# An antibody Fv at the surface of a Nonomuraea glycinis antitoxin

The starting design is an antibody Fv modelled across a largely helical surface of an antitoxin from Nonomuraea glycinis. All structures and binding outcomes described here are computational predictions rather than assay results.

Target sequence: MAMDIIALQEAREKLGVLVAQVHHAHKPVTITRHGRPEAVLLSADDYAHLQEELRRFQDEADRRVIREGIARIERGEPDPEGTVVVTARSREELEAKLANSLGLPRT

Starting design: VH: EVQLQQSGTVLARPGTSVKMSCKASGYTFTVNIMHWVKQRPGQGLEWIGSILPELGLANYKQKFKGKAKLTAVTSASTAYMEVNSLTNEDSAVYYCTRREGFISLAYWGQGTLVTVSA VL: DIQMTQTTSSLSASLGDRVTIGCRASQDIRDRLNWYQQKPDGAVRLLIYYADNLQSGVPSRFSGSGSGTHFSLTISNLEQEDIGTYFCHQFYSYPYTFGSGTKLEIK

This is the structural model for those sequences.
């Protein structure tokens, strides 16, 4: 089983090994300080892939908003009060939910 | 460890619809991307699409747009797929599969057999 | 769409043999390739992720190699339980695609 959690001082000593581990095994490592999770080390490729996946779902959410707006116009309905809110209310919310499902720590 | 339990075998007539389920259980019930895969008898695996359950957002392979509909009920840890306008070409085993972290399609359900016949 | 090609559709081998199954991608997919085993009863499990990482609980006689467009799965010291069909899978881009499979039989 790969390391999932490591204290800051030990991570400092093992940084080169941890970088190689996250790059090769694609499994993030949580860095703690006084038992509190404070940072996550993950591969740069995995981070880029995560951002691309989030973009794909955000694009689909945006398309749904557009389709519903068009359908409302075609039915002759007034716009909802306020503005249309996508299901994921922000990039931060979507990223947090995806991070939790991937086993990444919350901040 | 995540386990994926799929609903049972379906015998269906052409022109009808079928809705099958995939319930996740075990270690953790978190928001996760669920994928669906089709396998016709004696053939390979074909990706249908994916769903992000908490948001109800799905992506589909082009040929399945309008043919398959992916939904989820997060409070029940269950994803669903509905296949409409059934024909013999829809006779297949359908798998649900879920990622683990950054590992694609890491856990697989046992499959749901759908047989379409007159 | 990215085509995944497994040119060998079936393979017959003896217990204890070393077998190698190939998979080719129609474009560079870097290391975003997994290998799966489908047992005769239809059960599917992940063997190798990101081209060469062994999944937890999979015997060490399974190994993967390759990157870019050429990949292989090697099974050393073949055992009776290894009967089944082996699929490669790319997750570089949607739509996700699989190789056509290589059926492994024991003489």
């Amino acid at each position: 089983m790969a390391m999932d959690i490591i204290a800051l001082q030990e991570a400092r000593e093992k940084l080169g090994v941890l970088v190689a581990q996250v790059h090769h095994a694609h499994k993030p490592v949580t860095i703690t300080r006084h038992g509190r999770p404070e940072a996550v080390l993950l591969s740069a490729d995995d981070y880029a892939h995560l951002q691309e996946e989030l973009r794909r779902f955000q694009d689909e959410a945006d398309r749904r908003v557009i389709r519903e707006g068009i359908a409302r116009i075609e039915r002759g309905e007034p716009d909802p009060e306020g503005t249309v809110v996508v299901t994921a209310r922000s990039r931060e919310e979507l990223e947090a939910k995806l991070a939790n499902s991937l086993g990444l720590p919350r901040t | 460890e995540v386990q994926l339990q799929q609903s049972g075998t379906v015998l269906a007539r052409p022109g009808t619809s079928v809705k099958m389920s995939c319930k996740a259980s075990g270690y953790t019930f978190t928001v996760n991307i669920m994928h669906w895969v089709k396998q016709r008898p004696g053939q390979g695996l074909e990706w249908i699409g994916s769903i992000l359950p908490e948001l109800g957002l799905a992506n589909y392979k082009q040929k399945f747009k309008g043919k398959a509909k992916l939904t989820a009920v997060t409070s029940a840890s269950t994803a669903y797929m509905e296949v409409n306008s059934l024909t013999n070409e829809d006779s297949a085993v359908y798998y649900c599969t879920r990622r683990e972290g950054f590992i694609s399609l890491a856990y697989w359900g046992q499959g749901t057999l759908v047989t379409v016949s007159a | 769409d990215i085509q995944m090609t497994q040119t060998t559709s079936s393979l017959s081998a003896s217990l204890g043999d070393r077998v190698t199954i190939g998979c080719r991608a129609s474009q560079d997919i870097r290391d975003r390739l997994n290998w799966y085993q489908q047992k005769p009863d239809g059960a599917v499990r992940l063997l190798i992720y990101y081209a060469d990482n062994l999944q937890s609980g999979v015997p060490s006689r399974f190994s993967g190699s390759g990157s870019g467009t050429h990949f292989s799965l090697t099974i050393s010291n073949l055992e009776q339980e290894d009967i089944g069909t082996y699929f490669c899978h790319q997750f570089y881009s949607y739509p996700y695609t699989f190789g056509s499979g290589t059926k492994l039989e024991i003489k």

Numbering is sequential along each chain. The prefixes H: and L: mark the binder's heavy and light chains, and unprefixed residues belong to the target.

H:Ile33, H:Leu52 and H:Leu57 surround Phe57, while H:Phe102 rests in a patch formed by Pro28, Leu42, Asp46 and Leu50. H:Arg99 and L:Tyr96 make polar contacts with Glu53, and L:Tyr94 lies against Arg56. L:Arg30 and L:Arg32 form salt bridges with Asp45, and CDR-L2 and the adjacent framework meet the stretch from His24 to His26. Each trial modifies the current lead, initially this design.

## The Phe57 patch and the light-chain edge

Trial 1 combines H:Ser50Thr, H:Leu52Met and L:Tyr49Phe, which are predicted to weaken the interaction greatly. No reliable pose emerges. The heavy-chain substitutions reshape the surface beside Phe57, and L:Phe49 lacks the hydroxyl available to bond with the Ala25 backbone. Their effects cannot be separated.

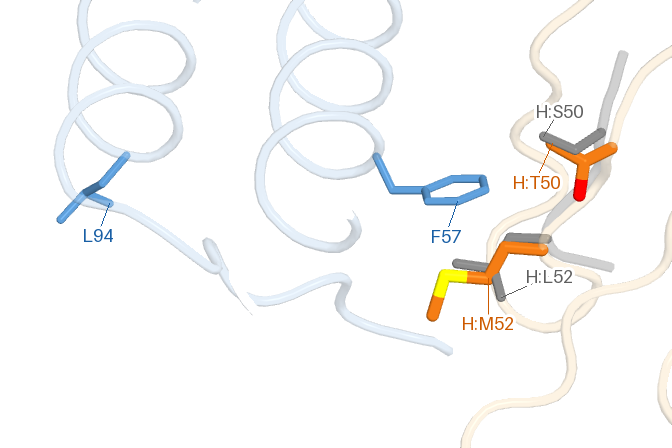
H:Leu52Met and H:Ser50Thr with target Phe57 and Leu94, showing old side chains in gray, new ones in orange and target residues in blue. Dashes in these pictures mark polar contacts in a single prediction; the discussion ignores those that don't recur across predictions.

In trial 2, the binder carrying H:Thr30Ile and L:Asp31Asn outperforms the current lead in predicted binding, and replaces it. H:Ile30 brushes Leu50, where threonine made no steady contact, and L:Asn31 grazes His26 as aspartate did. Elsewhere, H:Ser50 settles against Phe57 and H:Lys65 pairs with Glu60, suggesting a benefit spread across the interface.

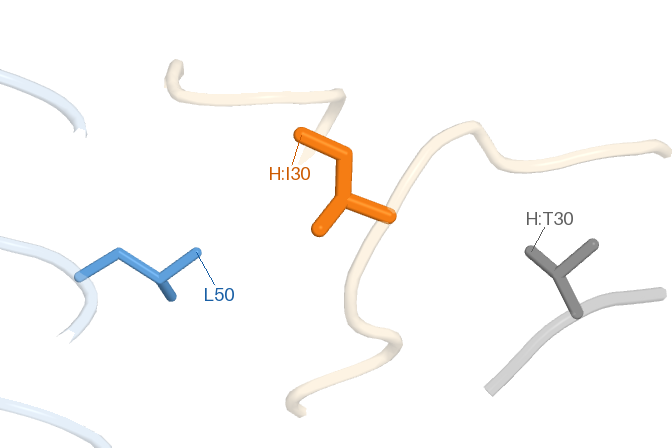
H:Thr30Ile beside target Leu50, with the old binder superposed on the new pose.

In trial 3, H:Phe102Lys, L:Arg32Glu and L:Asn53Thr sharply reduce predicted affinity, and the complex cannot be modelled with confidence. Lysine brings charge to the mostly nonpolar patch around Leu42 and Leu50. Glutamate replaces an arginine that paired with Asp45 and lay against His49, plausibly turning attraction into repulsion. L:Asn53 was by now only a marginal contact.

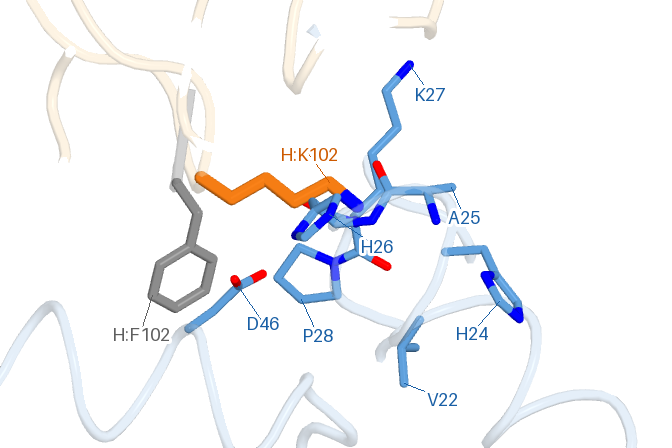
H:Phe102Lys near target His26, Pro28 and Asp46, with the variant superposed on the earlier pose.

Trial 4 introduces H:Leu52Phe, L:Arg30Ser, L:Asn53Asp and L:Tyr96Leu, and the modelled interaction is far weaker. The binder's placement becomes uncertain. Serine cannot keep the Asp45 salt bridge, leucine cannot hydrogen-bond to Glu53, and a larger ring may crowd Phe57.

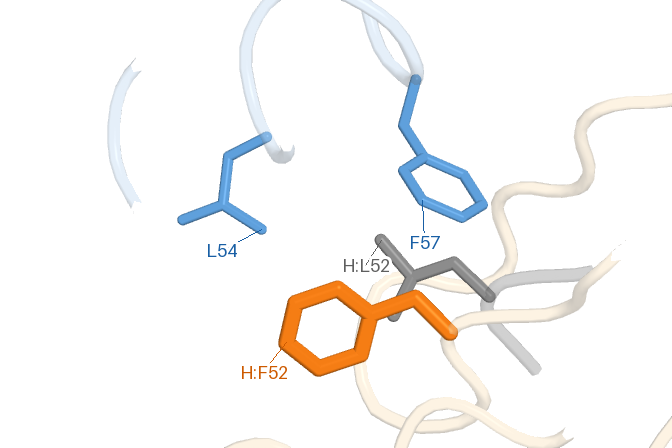
H:Leu52Phe with target Leu54 and Phe57.

With H:Ile30Met, H:Leu52Ile, H:Phe102Tyr and L:Tyr94Met, the binder in trial 5 falls far short of the current lead in predicted binding. Again there is no dependable pose. These modest chemical changes together disturb the contacts with Phe57, the Leu50 patch, Glu53 and Arg56, so shape may matter as well as hydrophobicity.

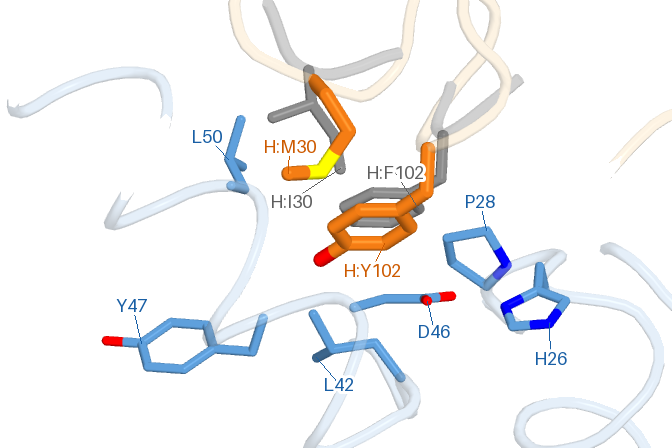
H:Phe102Tyr and H:Ile30Met with target Pro28, Leu42, Asp46 and Leu50.

In trial 6, H:Phe29Leu, H:Ile33Val and L:Tyr49Phe reduce predicted affinity. H:Leu29 loses phenylalanine's contact with Pro28, although H:Val33 still reaches Phe57 and L:Phe49 remains peripheral. Despite some new contacts, the H:Ser50 and H:Lys65 interactions gained in trial 2 disappear, which may contribute to the decline.

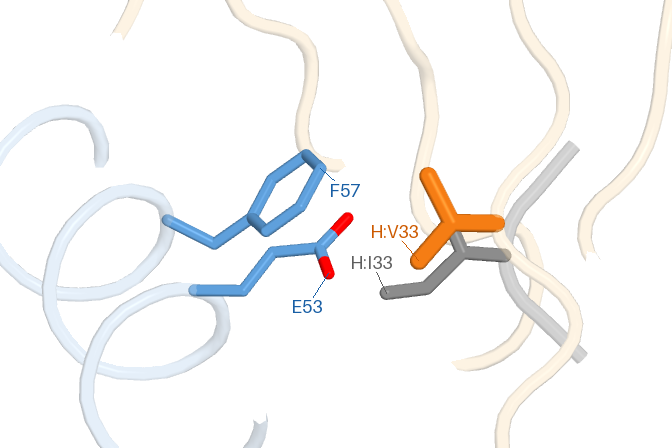
H:Ile33Val with target Glu53 and Phe57.

Trial 7 applies H:Leu52Pro, L:Arg30Tyr and L:Tyr50Ser, which are expected to weaken binding severely. No credible arrangement is found. Proline shortens the side chain facing Phe57 and constrains the backbone, tyrosine removes a charge facing Asp45, and serine removes the ring against His26.

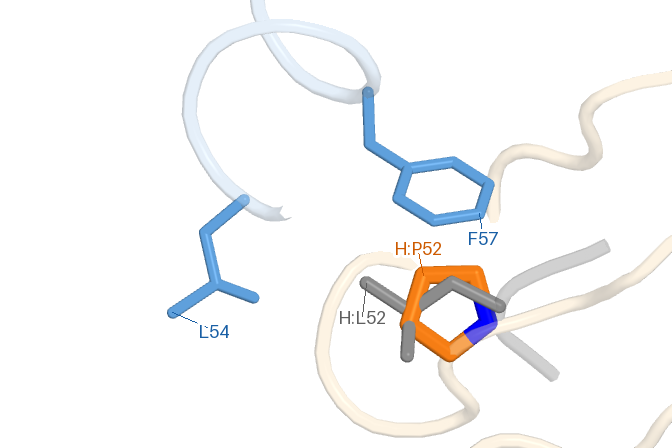
H:Leu52Pro with target Leu54 and Phe57.

## The Leu50 patch and the loops around it

The binder in trial 8, carrying H:Leu55Lys, H:Glu100Asp and H:Phe102Met, surpasses the current lead in predicted binding and takes its place. Positions H:55 and H:100 make no steady contact before or after. H:Met102 keeps phenylalanine's partners, Pro28, Leu42, Asp46 and Leu50, and its flexible chain may fit them more easily, though its contribution is not isolated. H:Ile33 and L:Tyr94 gain interactions with Glu53, while L:Phe91 no longer rests against His49.

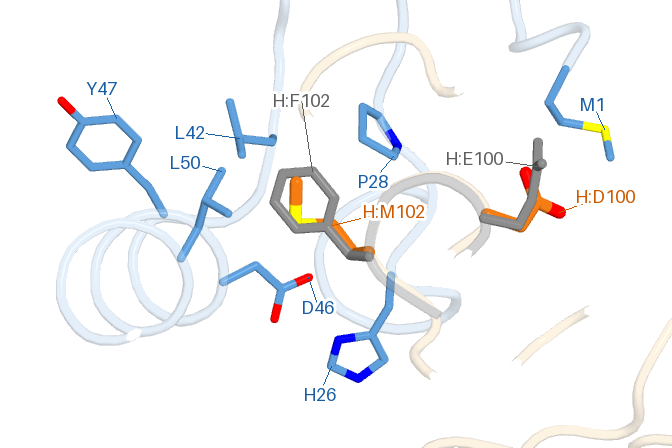
H:Phe102Met and H:Glu100Asp with target Pro28, Leu42, Asp46 and Leu50.

In trial 9, H:Phe29Leu and H:Glu54Asp are roughly neutral for predicted affinity and are not retained. H:Phe29, which now lies against Val40, gives way to a leucine touching Pro37, and H:54 stays out of contact. The light chain gains interactions with His49 without a clear net benefit.

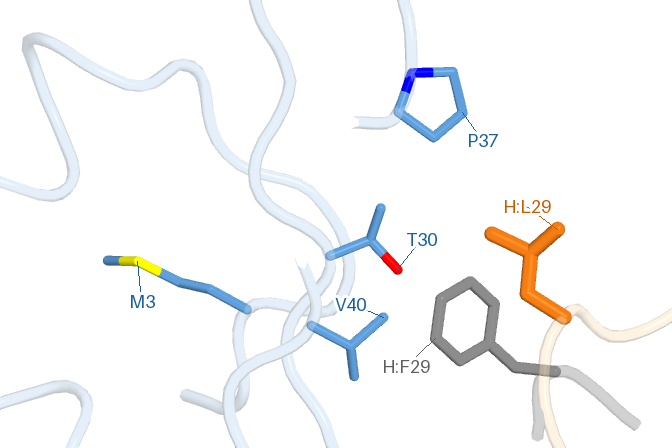
H:Phe29Leu with target Pro37 and Val40.

Trial 10 pairs H:Val31Met with L:Tyr50Gly, greatly weakening the computed interaction. Methionine preserves valine's contacts with Leu50 and Leu54, but glycine leaves nothing against His26. Contacts with Glu53, Leu54 and Phe57 also lapse elsewhere. The missing ring is the likelier cause, consistent with trial 7.

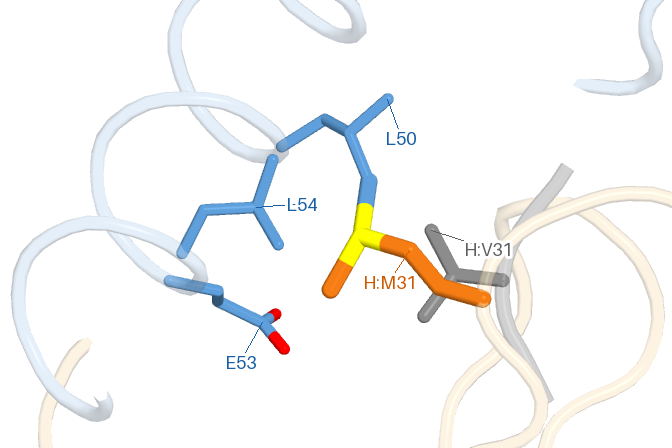
H:Val31Met with target Leu50, Glu53 and Leu54.

In trial 11, the binder with H:Phe29Leu, H:Ile30Thr and H:Asp100Glu about matches the current lead in predicted binding, and the lead stands. H:29 and H:30 release Val40 and Pro28 respectively, and H:100 remains free. New light-chain contacts with His49 may offset the losses.

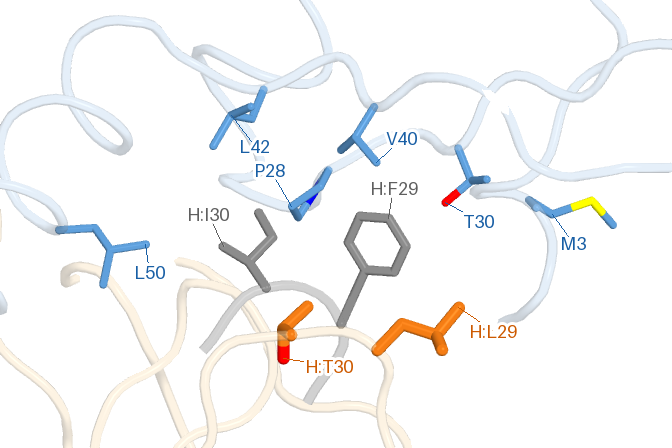
H:Phe29Leu and H:Ile30Thr with target Pro28, Val40 and Leu50.

## The Glu53 region and its neighbours

In trial 12, H:Ile33Tyr, H:Ser50Tyr, H:Arg98Phe and L:Arg30Tyr lower predicted affinity steeply, leaving no trustworthy pose. Tyrosines replace smaller residues already touching Phe57 and probably overcrowd it. The L:Arg30 salt bridge to Asp45 is also forfeited, while H:Arg98 had no steady target contact.

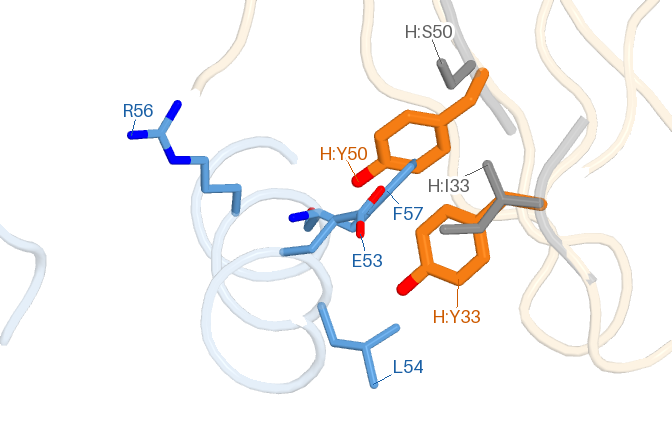
H:Ile33Tyr and H:Ser50Tyr near target Glu53, Arg56 and Phe57, with the variant superposed on the earlier pose.

Trial 13 combines H:Phe29Leu, H:Arg99Thr and H:Met102Leu, which weaken the predicted interaction. H:Leu29 leaves Val40, H:Thr99 cannot maintain the Glu53 salt bridge, and H:Leu102 misses Leu42. A new backbone hydrogen bond from L:Tyr92 to Arg56 apparently does not compensate.

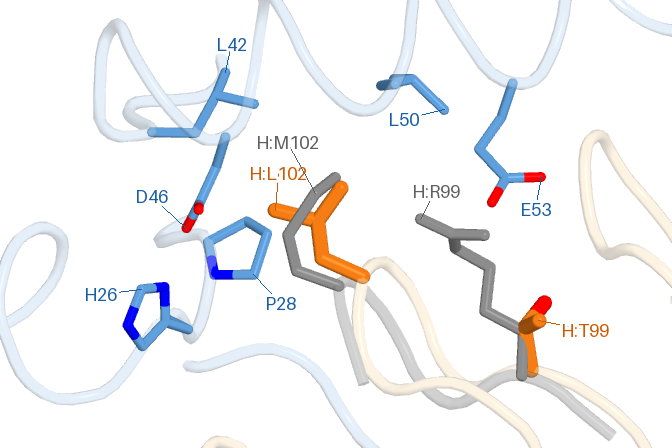
H:Met102Leu and H:Arg99Thr with target Leu42, Leu50 and Glu53.

Carrying H:Val31Ile, H:Pro53Leu, H:Arg99Pro and H:Asp100Glu, the binder in trial 14 is about level with the current lead in predicted binding and is not adopted. H:Ile31 keeps Leu50 and Leu54, H:53 stays out of contact, and H:Met102 shifts from Pro28 and Leu42 toward His49. The Glu53 salt bridge is lost again, but H:Glu100 forms one with Lys27, which may make up for it.

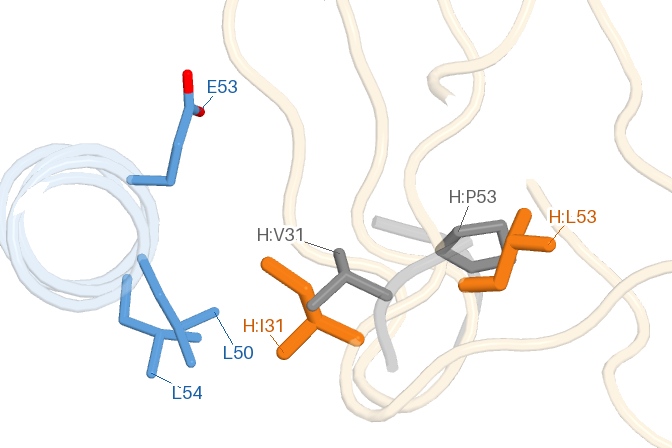
H:Val31Ile and H:Pro53Leu with target Leu50, Glu53 and Leu54.

In trial 15, H:Met102Tyr and L:Tyr94Val reduce predicted affinity. H:Tyr102 retains methionine's partners, whereas L:Val94 keeps only Arg56, losing Phe57 and both the packing and the hydrogen bond with Glu53. The contacts thus point toward the smaller light-chain residue, without clearing H:Tyr102.

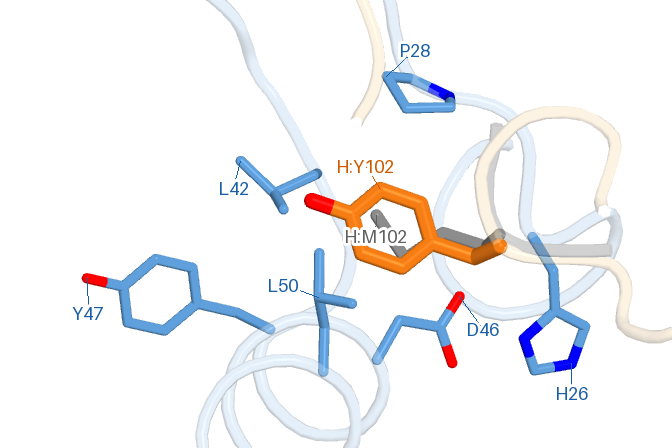
H:Met102Tyr with target Pro28, Leu42, Asp46 and Leu50.

Trial 16 introduces H:Phe29Lys, H:Ile51Trp, H:Ser104Ala and L:Tyr92Asn, which strengthen the predicted interaction and are carried forward. H:Lys29 trades Val40 for glancing contacts with Ile5 and Thr30. H:Trp51 only skims Phe57, as isoleucine did, and H:104 remains out of contact. The L:Asn92 backbone bonds to His49 and L:Phe91 returns against it, while H:Ile33 and L:Tyr94 each lose an interaction with Glu53. Similar His49 gains brought no improvement in trials 9 and 11, so the contacts do not fully explain this result.

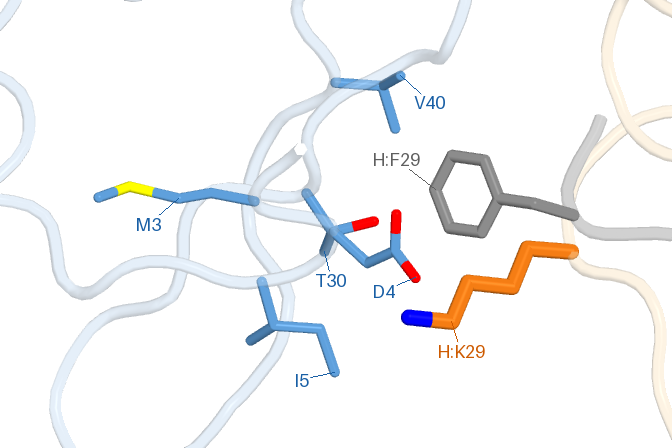
H:Phe29Lys with target Ile5, Thr30 and Val40.

## The assembled interface

The best design is that of trial 16, which also carries the substitutions from trials 2 and 8. It is predicted to bind far better than the starting design, although its modelled interface is only moderately confident.

Final design: VH: EVQLQQSGTVLARPGTSVKMSCKASGYTKIVNIMHWVKQRPGQGLEWIGSWLPEKGLANYKQKFKGKAKLTAVTSASTAYMEVNSLTNEDSAVYYCTRRDGMIALAYWGQGTLVTVSA VL: DIQMTQTTSSLSASLGDRVTIGCRASQDIRNRLNWYQQKPDGAVRLLIYYADNLQSGVPSRFSGSGSGTHFSLTISNLEQEDIGTYFCHQFNSYPYTFGSGTKLEIK

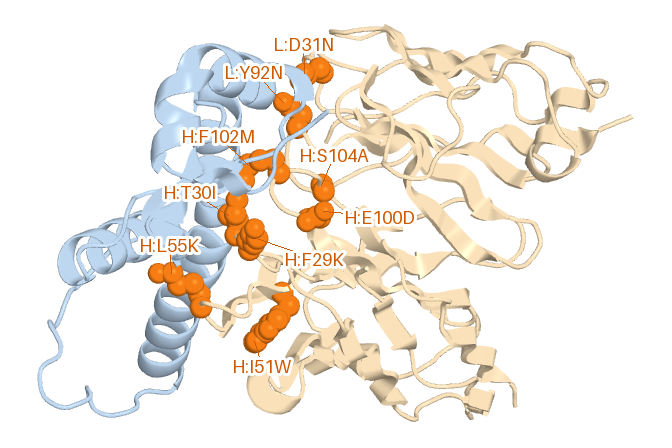
The whole final complex, with the target in pale blue, the binder in pale orange and side chains that differ from the start as orange spheres.

Because every trial changes several residues, individual preferences remain inferences. The predictions favor a close-fitting, largely aliphatic surface around Phe57, built from H:Ile33, H:Leu52 and H:Leu57 with a small residue at H:50. Every variant replacing H:Leu52 fares much worse, as does the one with tyrosines at H:33 and H:50. The Leu50 patch suits a small hydrophobic residue at H:31 and methionine or phenylalanine at H:102, with methionine in the better designs.

On the light chain, the predictions favor tyrosines at L:50 against His26, at L:94 across Glu53, Arg56 and Phe57, and at L:96 as a hydrogen-bond partner for Glu53. L:Arg32, L:Phe91 and the L:92 backbone hold His49. H:Arg99 and H:Lys65 complement Glu53 and Glu60, although H:Arg99 appears replaceable when another salt bridge forms. L:Arg30 and L:Arg32 are best kept, since variants replacing either lose a reliable pose, even though their Asp45 salt bridges do not feature in the final model. The changes to avoid are added bulk at H:33, H:50 or H:52, charge at H:102, acidic residues facing Asp45, and loss of the light-chain tyrosine rings at the interface.